Side-chain swaps in a minibinder against a DUF2487 protein

The target is a DUF2487 domain-containing protein from Bacilli, possibly a single domain of it.

Target sequence: MNFIVKDVEQFQAQKQFIDTAIVPLVHLDFSDQGMKQSSSASEYLMTLTNFIEQQFKGRLLLFPPFSYTMGSKSDTMPATLEKELKEAGFKAVVFITCDHSWTEYKEYLNIIWLPAIPLESMDQAVKQRILEDQLKQVIPTFTKIWI

Starting binder sequence: QNYYFRKFTKKEAKAFIKFYRVFIKYIFENEDEFVAMLKNPDFTKEDFKDFFENLLKENGLGDIDVSLFVDIFWDQFKKYQ

Predicted complex (target, then binder):
Amino acid sequence: MNFIVKDVEQFQAQKQFIDTAIVPLVHLDFSDQGMKQSSSASEYLMTLTNFIEQQFKGRLLLFPPFSYTMGSKSDTMPATLEKELKEAGFKAVVFITCDHSWTEYKEYLNIIWLPAIPLESMDQAVKQRILEDQLKQVIPTFTKIWI
Amino acid sequence: QNYYFRKFTKKEAKAFIKFYRVFIKYIFENEDEFVAMLKNPDFTKEDFKDFFENLLKENGLGDIDVSLFVDIFWDQFKKYQ
């Protein structure tokens, strides 16, 4: 499920089944030196989270990314998002990011950190293999959250 | 400057997949230790290269050149320090 009207209507009708929110945390770097790497990480994260949503179709709702710069970063905003999403009926909220600075909050939040991969440098067959391998690595984390 | 924003050769892509599978497994098994290593202000790019070389050697992949992978991952990880 995606954060679009059609899928939100289905979520509201089937909250006992569509019970997990996925929130990407995307760092944006607008500097001349950092913008290419930042855009590559953003593309990787969006591609991966869409791929994960497709594999767990019927249980996950993928939200728009929470985007920030180093100057606008709010260390408390993910906890606020989790609280509000749980109040809306999600049993689990999972944050996925390429920014390892979020890992210090894993005691309180379900955070998956993955290094960004430059998918734009790879052909489609290699991209698909990487996405499948990454999915296999994150499946145990979702299973653990759902137990 | 960041020459990895180009198409990889078939050889580079094959090497990257072998490296990445080992690296991601390491991160999932040793996340706290790896993040602590990245946060150490005395940790250098050469230390990072040595880490990648040792990781591959321990997994029977010691003949793979890590220079491209160091370039890919060093800049992104230092961004969040």

All structures and binding effects described here are computed, and none is measured.

1. The mutant carrying E31→M and L38→E ranks lower than the starting design, which remains the incumbent. In the binder's first helix, M31 still touches target W113 but cannot keep the glutamate's salt bridge to target K106, which passes to binder D32. E38 adds a hydrogen bond to target H100, while binder V35 loses contact with H100 and W113. Weaker nonpolar packing or the altered charge pairing could be responsible.

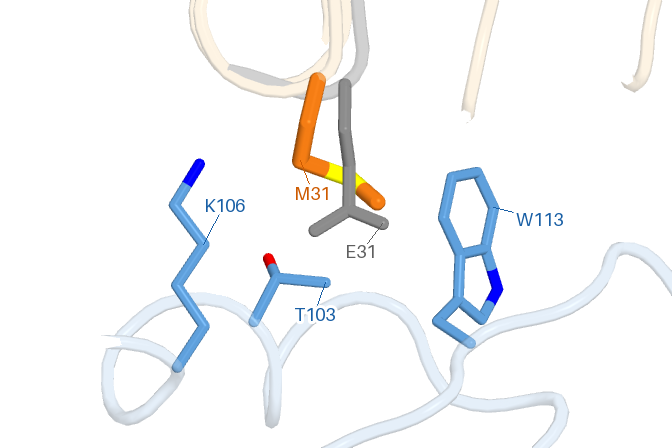
E31→M beside target T103, K106 and W113, with the old side chain gray, the new one orange and target residues blue. Here and below, any dashes link polar atoms that lie close in one sampled model; some don't hold up in repeat predictions, and the text doesn't count them.

2. With I17→V and Y20→V, computed binding goes up, and this mutant becomes the incumbent. Both swaps shrink side chains on the first helix. Position 17 moves from target V126 and R129 to I130, while V20 keeps target I117 and gives up the tyrosine's hydrogen bond to Q134. Binder F16 and F28 newly reach target P118 and V138, respectively, suggesting that smaller residues let the helix settle more comfortably.

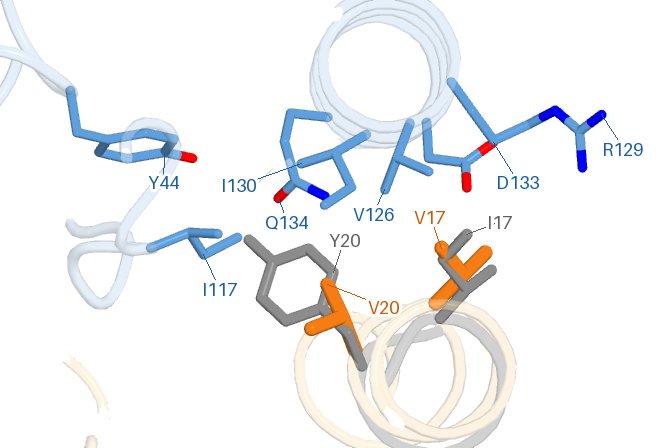
I17→V and Y20→V near target I117, V126, R129, I130 and Q134.

3. Together, F28→D and K79→V are predicted to be deleterious. Binder F28 lies against target L114, Q137 and V138, whereas aspartate only grazes Q137. In the third helix, valine forfeits the lysine's salt bridge to target D29 and its hydrogen bonds to target Q37 and the G34 backbone. Either the nonpolar or the polar loss could account for the result.

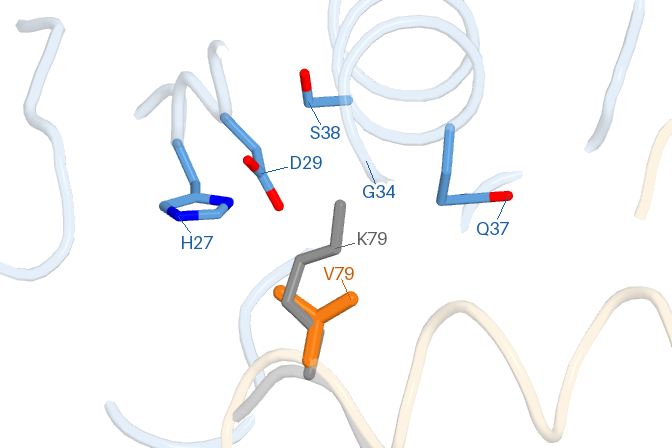
K79→V beside target H27, D29, G34 and Q37.

4. The charge reversals K7→E and K79→E are predicted to be neutral and are not carried forward. E7, in the binder's N-terminal loop, loses the hydrogen bond to the target E120 backbone. E79 stays against target H27 but brings a like charge close to target D29. New contacts from binder F8, F73 and F77 may compensate. The K79 salt bridge thus seems dispensable, which casts more suspicion on F28→D in the previous mutant.

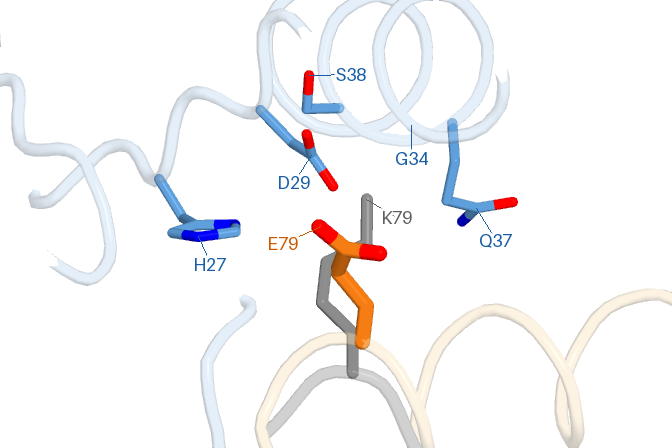
K79→E beside target H27, D29, G34 and Q37.

5. Combining I24→L with E31→Q gives a mutant that ranks lower than the incumbent. Leucine meets the same target residues as isoleucine, P115, Q134 and Q137, although binder F28 slips off L114. Glutamine preserves the glutamate's size but loses its charge and its bridge to target K106. Binder D32 again takes over that pairing, apparently without offsetting the changes.

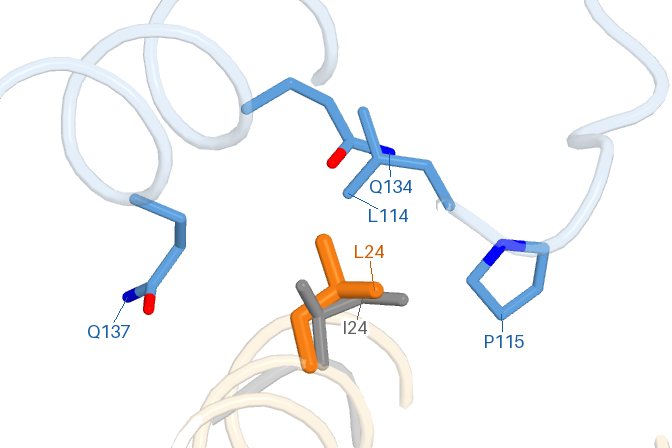
I24→L among target L114, P115, Q134 and Q137.

6. Computed binding goes down with R6→K and F28→Y. Binder position 6 bonds to target S121 through its backbone, and lysine keeps that bond. Y28, however, leaves target L114 and V138 and only brushes Q137, P140 and T141. The added hydroxyl may be hard to accommodate in the partly nonpolar site that phenylalanine occupies.

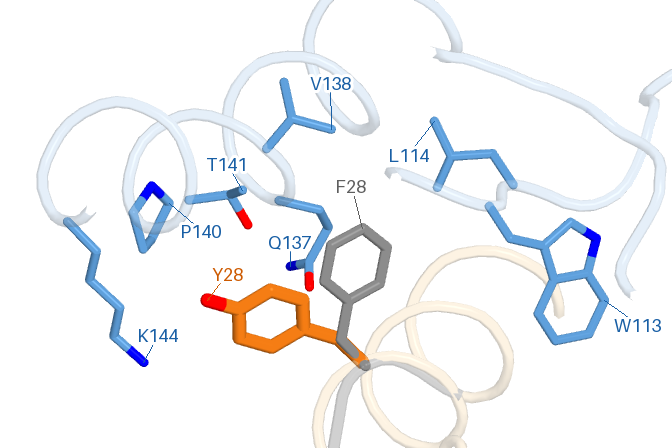
F28→Y near target L114, Q137, V138, P140 and T141.

7. The F8→N and Q81→R mutant is less likely to bind, by the model. Binder F8 rests against target S121 and M122 and forms a backbone hydrogen bond with S121. Asparagine holds none of this, and nearby Y4 and F5 lose contacts too, so the ring probably anchors the loop. At the binder's C-terminus, arginine drops the glutamine's hydrogen bond to target H100.

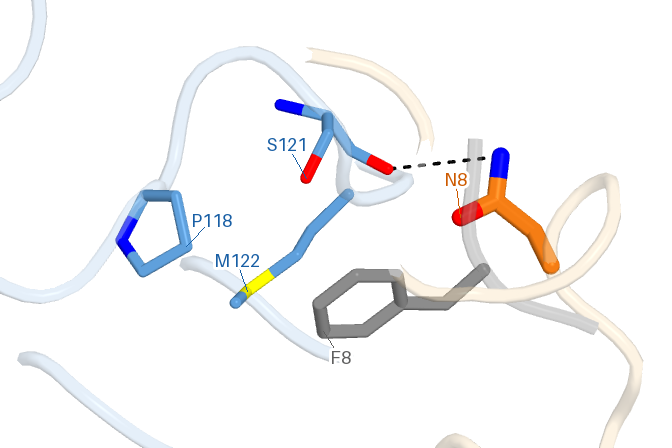
F8→N beside target P118, S121 and M122.

8. K7→I with I27→W is predicted to be severely damaging. I7 retains target S121 but loses the bond to the E120 backbone. In the first helix, W27 keeps target W113 and P115, adds L114 and hydrogen-bonds to the W113 backbone. These gains do not explain so large a fall. Because the E120 bond was also lost in the neutral fourth mutant, crowding by the bulky indole is a plausible cause.

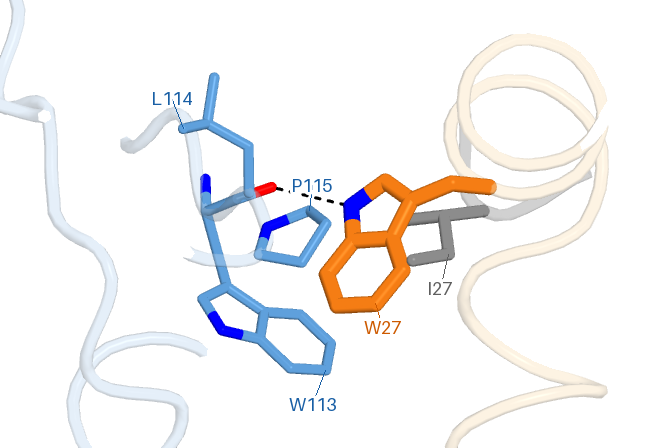
I27→W against target W113, L114 and P115.

9. Swapping F16→I and F23→A yields a mutant that ranks lower. The ring of binder F16 spans a hydrophobic patch of target I117, P118, M122 and I130, of which isoleucine reaches only M122. Alanine at 23 is too short to hold target P115, and binder I27 also loses that proline. Both swaps uncover nonpolar surface, the likely source of the penalty.

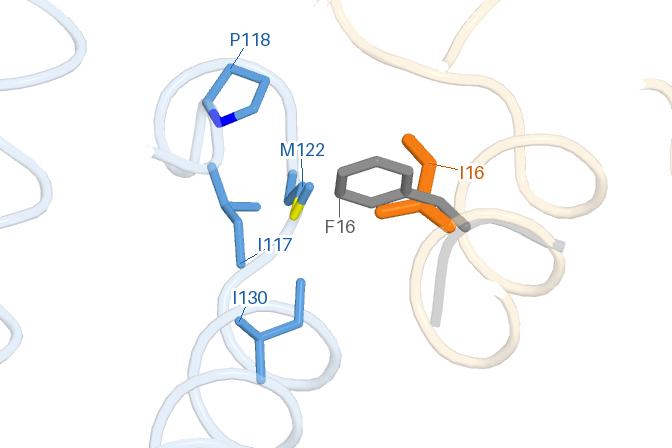
F16→I near target I117, P118, M122 and I130.

10. The third-helix swaps I72→L and Q76→V are predicted to be deleterious. L72 preserves the contact with target P118. V76 still touches target Q37, but without an amide it cannot hydrogen-bond to the backbone of target A116. Losing this polar anchor seems the likelier cost, though the two swaps are not separated.

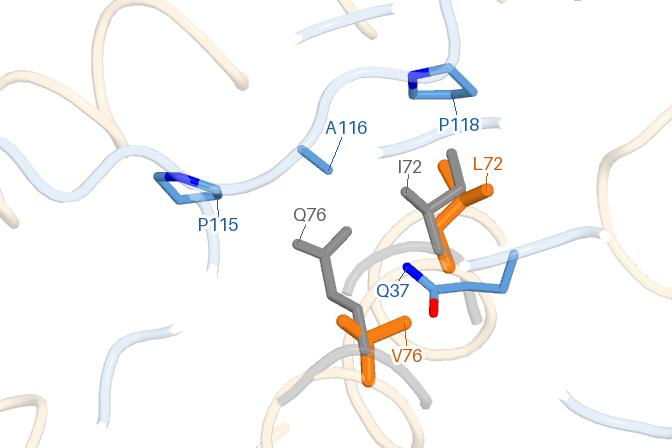
I72→L and Q76→V near target Q37, A116 and P118.

11. For F16→P with F34→L, computed binding goes down. L34 remains against target W113, as the phenylalanine was. Proline at 16 only skims target M122, V126 and I130, and it lacks the backbone NH that a helix normally needs. The binder's loop also loses contacts at F5 and R6, so the disturbance may spread beyond the vacated patch.

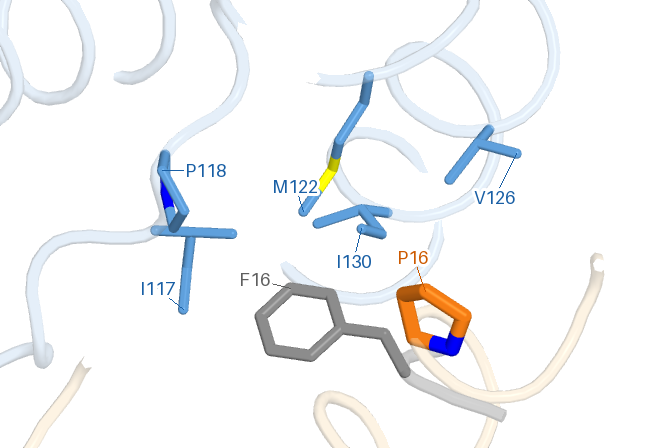
F16→P near target I117, P118, M122, V126 and I130.

12. Introducing F16→Q and F28→D makes the mutant far less likely to bind, by the model. Q16 keeps only target M122, and D28 hydrogen-bonds to target Q137 but abandons L114 and V138. The binder shifts on the target, and its F5 leaves target K36 and Q37. Making both aromatic positions polar probably deprives the first helix of hydrophobic support at two separate sites.

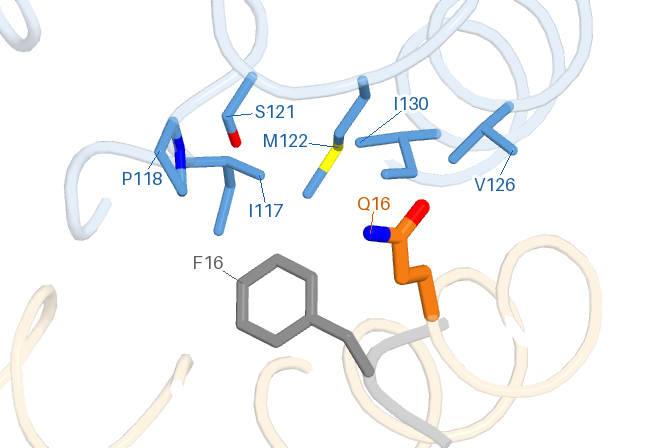
F16→Q near target I117, P118, M122 and I130.

13. The mutant with R21→Q and E31→Y ranks lower. Q21 removes a like-charge approach to target R129 but reduces the salt bridge with target D133 to a hydrogen bond. Y31 touches target T103, K106 and W113 just as glutamate does, without pairing with the lysine's charge. Preserving contact while losing charge complementarity appears insufficient along this helix.

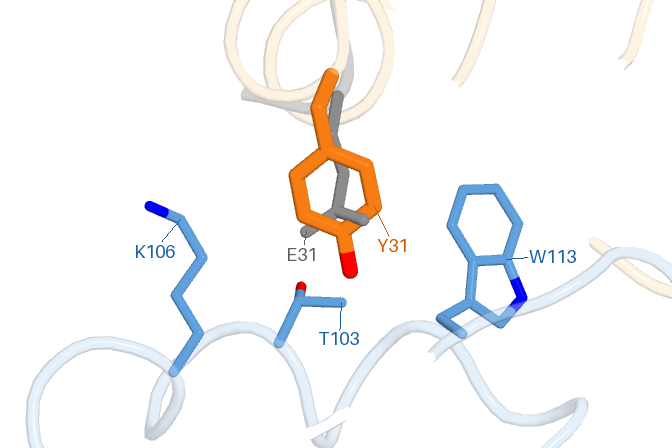
E31→Y against target T103, K106 and W113.

14. F23→M and Q81→Y are jointly predicted to be deleterious. Methionine still meets target P115, though a flexible chain may cover proline less well than a flat ring. The terminal tyrosine lies against target H100 and S101 but lacks the glutamine's hydrogen bond to H100. These modest changes do not identify a clear cause.

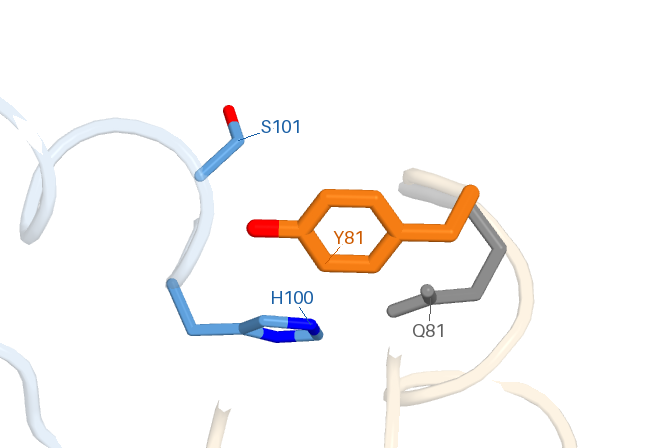
Q81→Y beside target H100 and S101.

15. Computed binding goes down when F23→I accompanies I27→E. Neither new binder residue holds target P115. E27 hydrogen-bonds to target H100 and stays against W113, but binder E31 loses its packing with K106 and W113. The proline and tryptophan probably suit nonpolar partners better than a carboxylate.

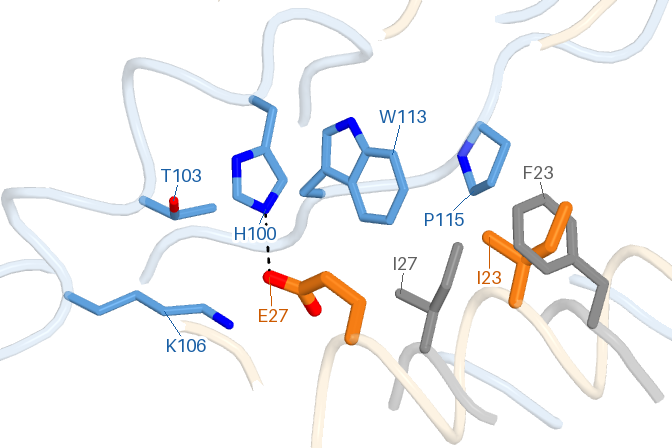
F23→I and I27→E near target H100, K106, W113 and P115.

16. With F8→Y and Q76→F, the mutant ranks far lower. Y8 still touches target S121 and M122, but its backbone bond to S121 is gone, as are the contacts of binder K7. F76 reaches further, to target A41 and C98, yet loses the hydrogen bond to the A116 backbone. The added bulk may displace interactions with the target backbone at both sites.

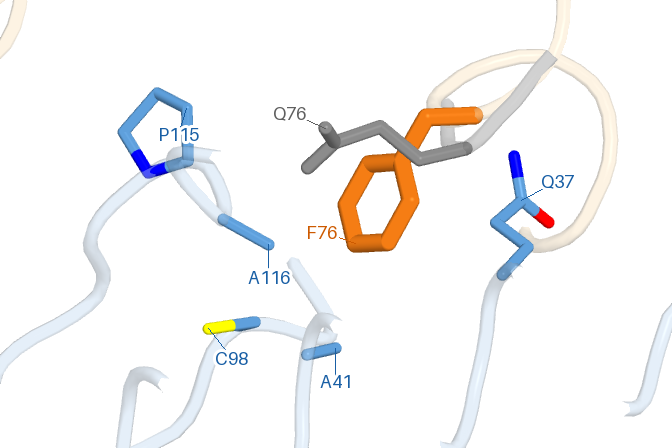
Q76→F among target Q37, A41, C98 and A116.

17. The pair I24→T and F34→L is predicted to be tolerated, ranking about level with the incumbent, which is kept. Threonine gives up target P115 but hydrogen-bonds to Q134 and stays beside Q137, a reasonable exchange next to these polar residues. L34 again maintains contact with target W113. Its acceptance here suggests that F16→P caused most of the eleventh mutant's decline.

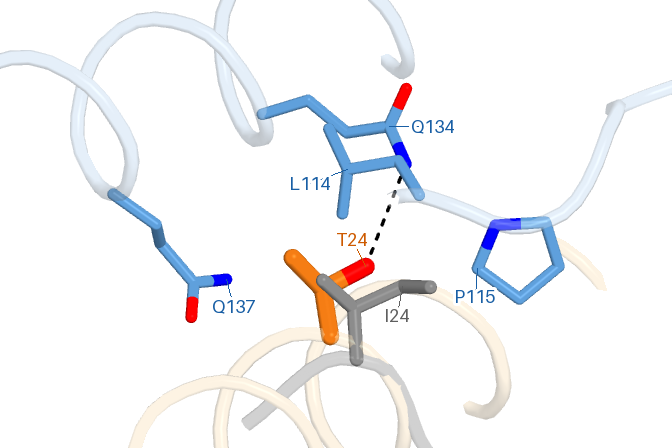
I24→T near target P115, Q134 and Q137.

18. R21→Q paired with F34→Y is less likely to bind, by the model. Y34 keeps target W113, while Q21 once more trades the salt bridge to target D133 for a hydrogen bond. Both mutants containing Q21 fall behind, so the bridge may outweigh repulsion from target R129, although neither isolates the swap.

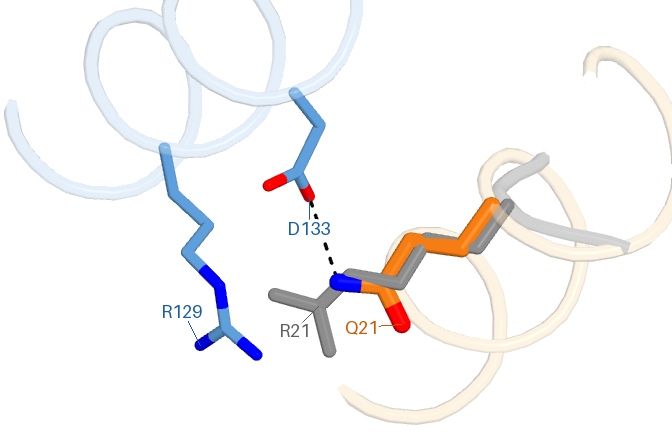
R21→Q beside target R129 and D133.

19. A13→Q and F73→Y are predicted to be beneficial, and the mutant becomes the incumbent. Alanine at 13 touches only target V126, whereas glutamine also reaches M122 and D123 and hydrogen-bonds to the D123 backbone. In the third helix, Y73 keeps target P115 and adds a hydrogen bond to the A116 backbone. Binder K7 exchanges its E120 bond for a salt bridge with target D123, while binder F16 loses I130. Both swaps add polar bonds while retaining their own packing, and either may drive the gain.

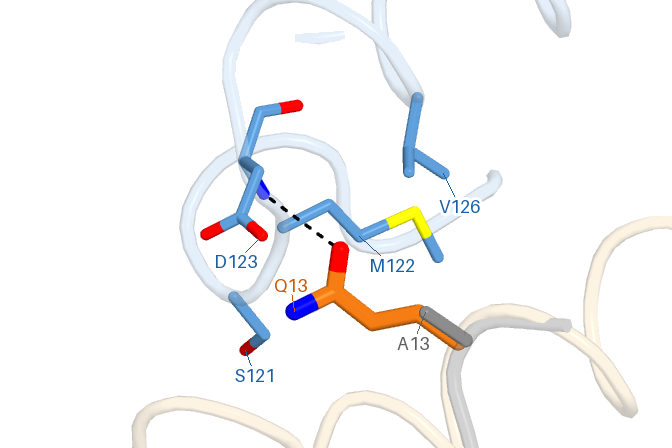
A13→Q beside target M122, D123 and V126.

The best design overall is this last mutant, which carries A13→Q, I17→V, Y20→V and F73→Y and ranks higher than the start, with a confidently predicted interface.

Final binder sequence: QNYYFRKFTKKEQKAFVKFVRVFIKYIFENEDEFVAMLKNPDFTKEDFKDFFENLLKENGLGDIDVSLFVDIYWDQFKKYQ

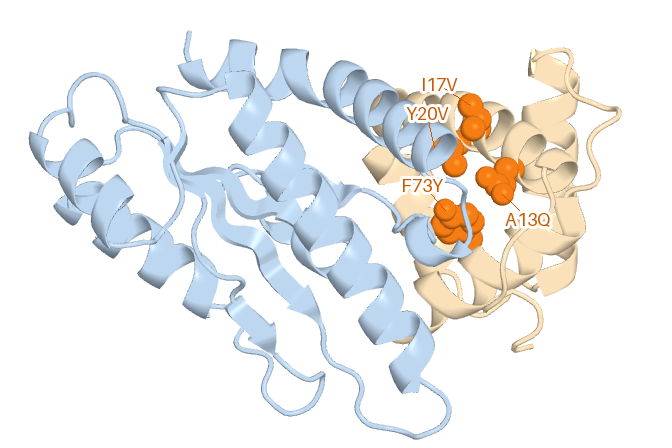
The final complex, with the target pale blue, the binder pale orange and side chains that differ from the start as orange spheres.

The predictions favor a binder that covers the target's nonpolar stretch from W113 to M122 with well-fitted side chains. Because swaps come in pairs, preferences at single positions remain inferences. Phenylalanine is favored at binder 8 against target S121 and M122, at 16 against I117, P118 and M122, at 23 against P115, and at 28 against L114 and Q137. Isoleucine suits binder 27, against target W113 and P115, and the smaller valine suits 17 and 20.

Around this core, the model favors side chains that bond to the target backbone: binder Q13 to D123, and Y73 and Q76 to A116. It also favors binder R21 opposite target D133 and binder E31 opposite target K106. There appears to be more freedom at binder 7 and 79, which accept glutamate together, and at 24 and 34, which accept threonine and leucine together.

The predictions argue against shrinking the core phenylalanines or making them polar, placing proline at binder 16, neutralizing 21 or 31, and removing the amide at 76. Large aromatics at 27 and 76 also appear best avoided, even when they touch more of the target.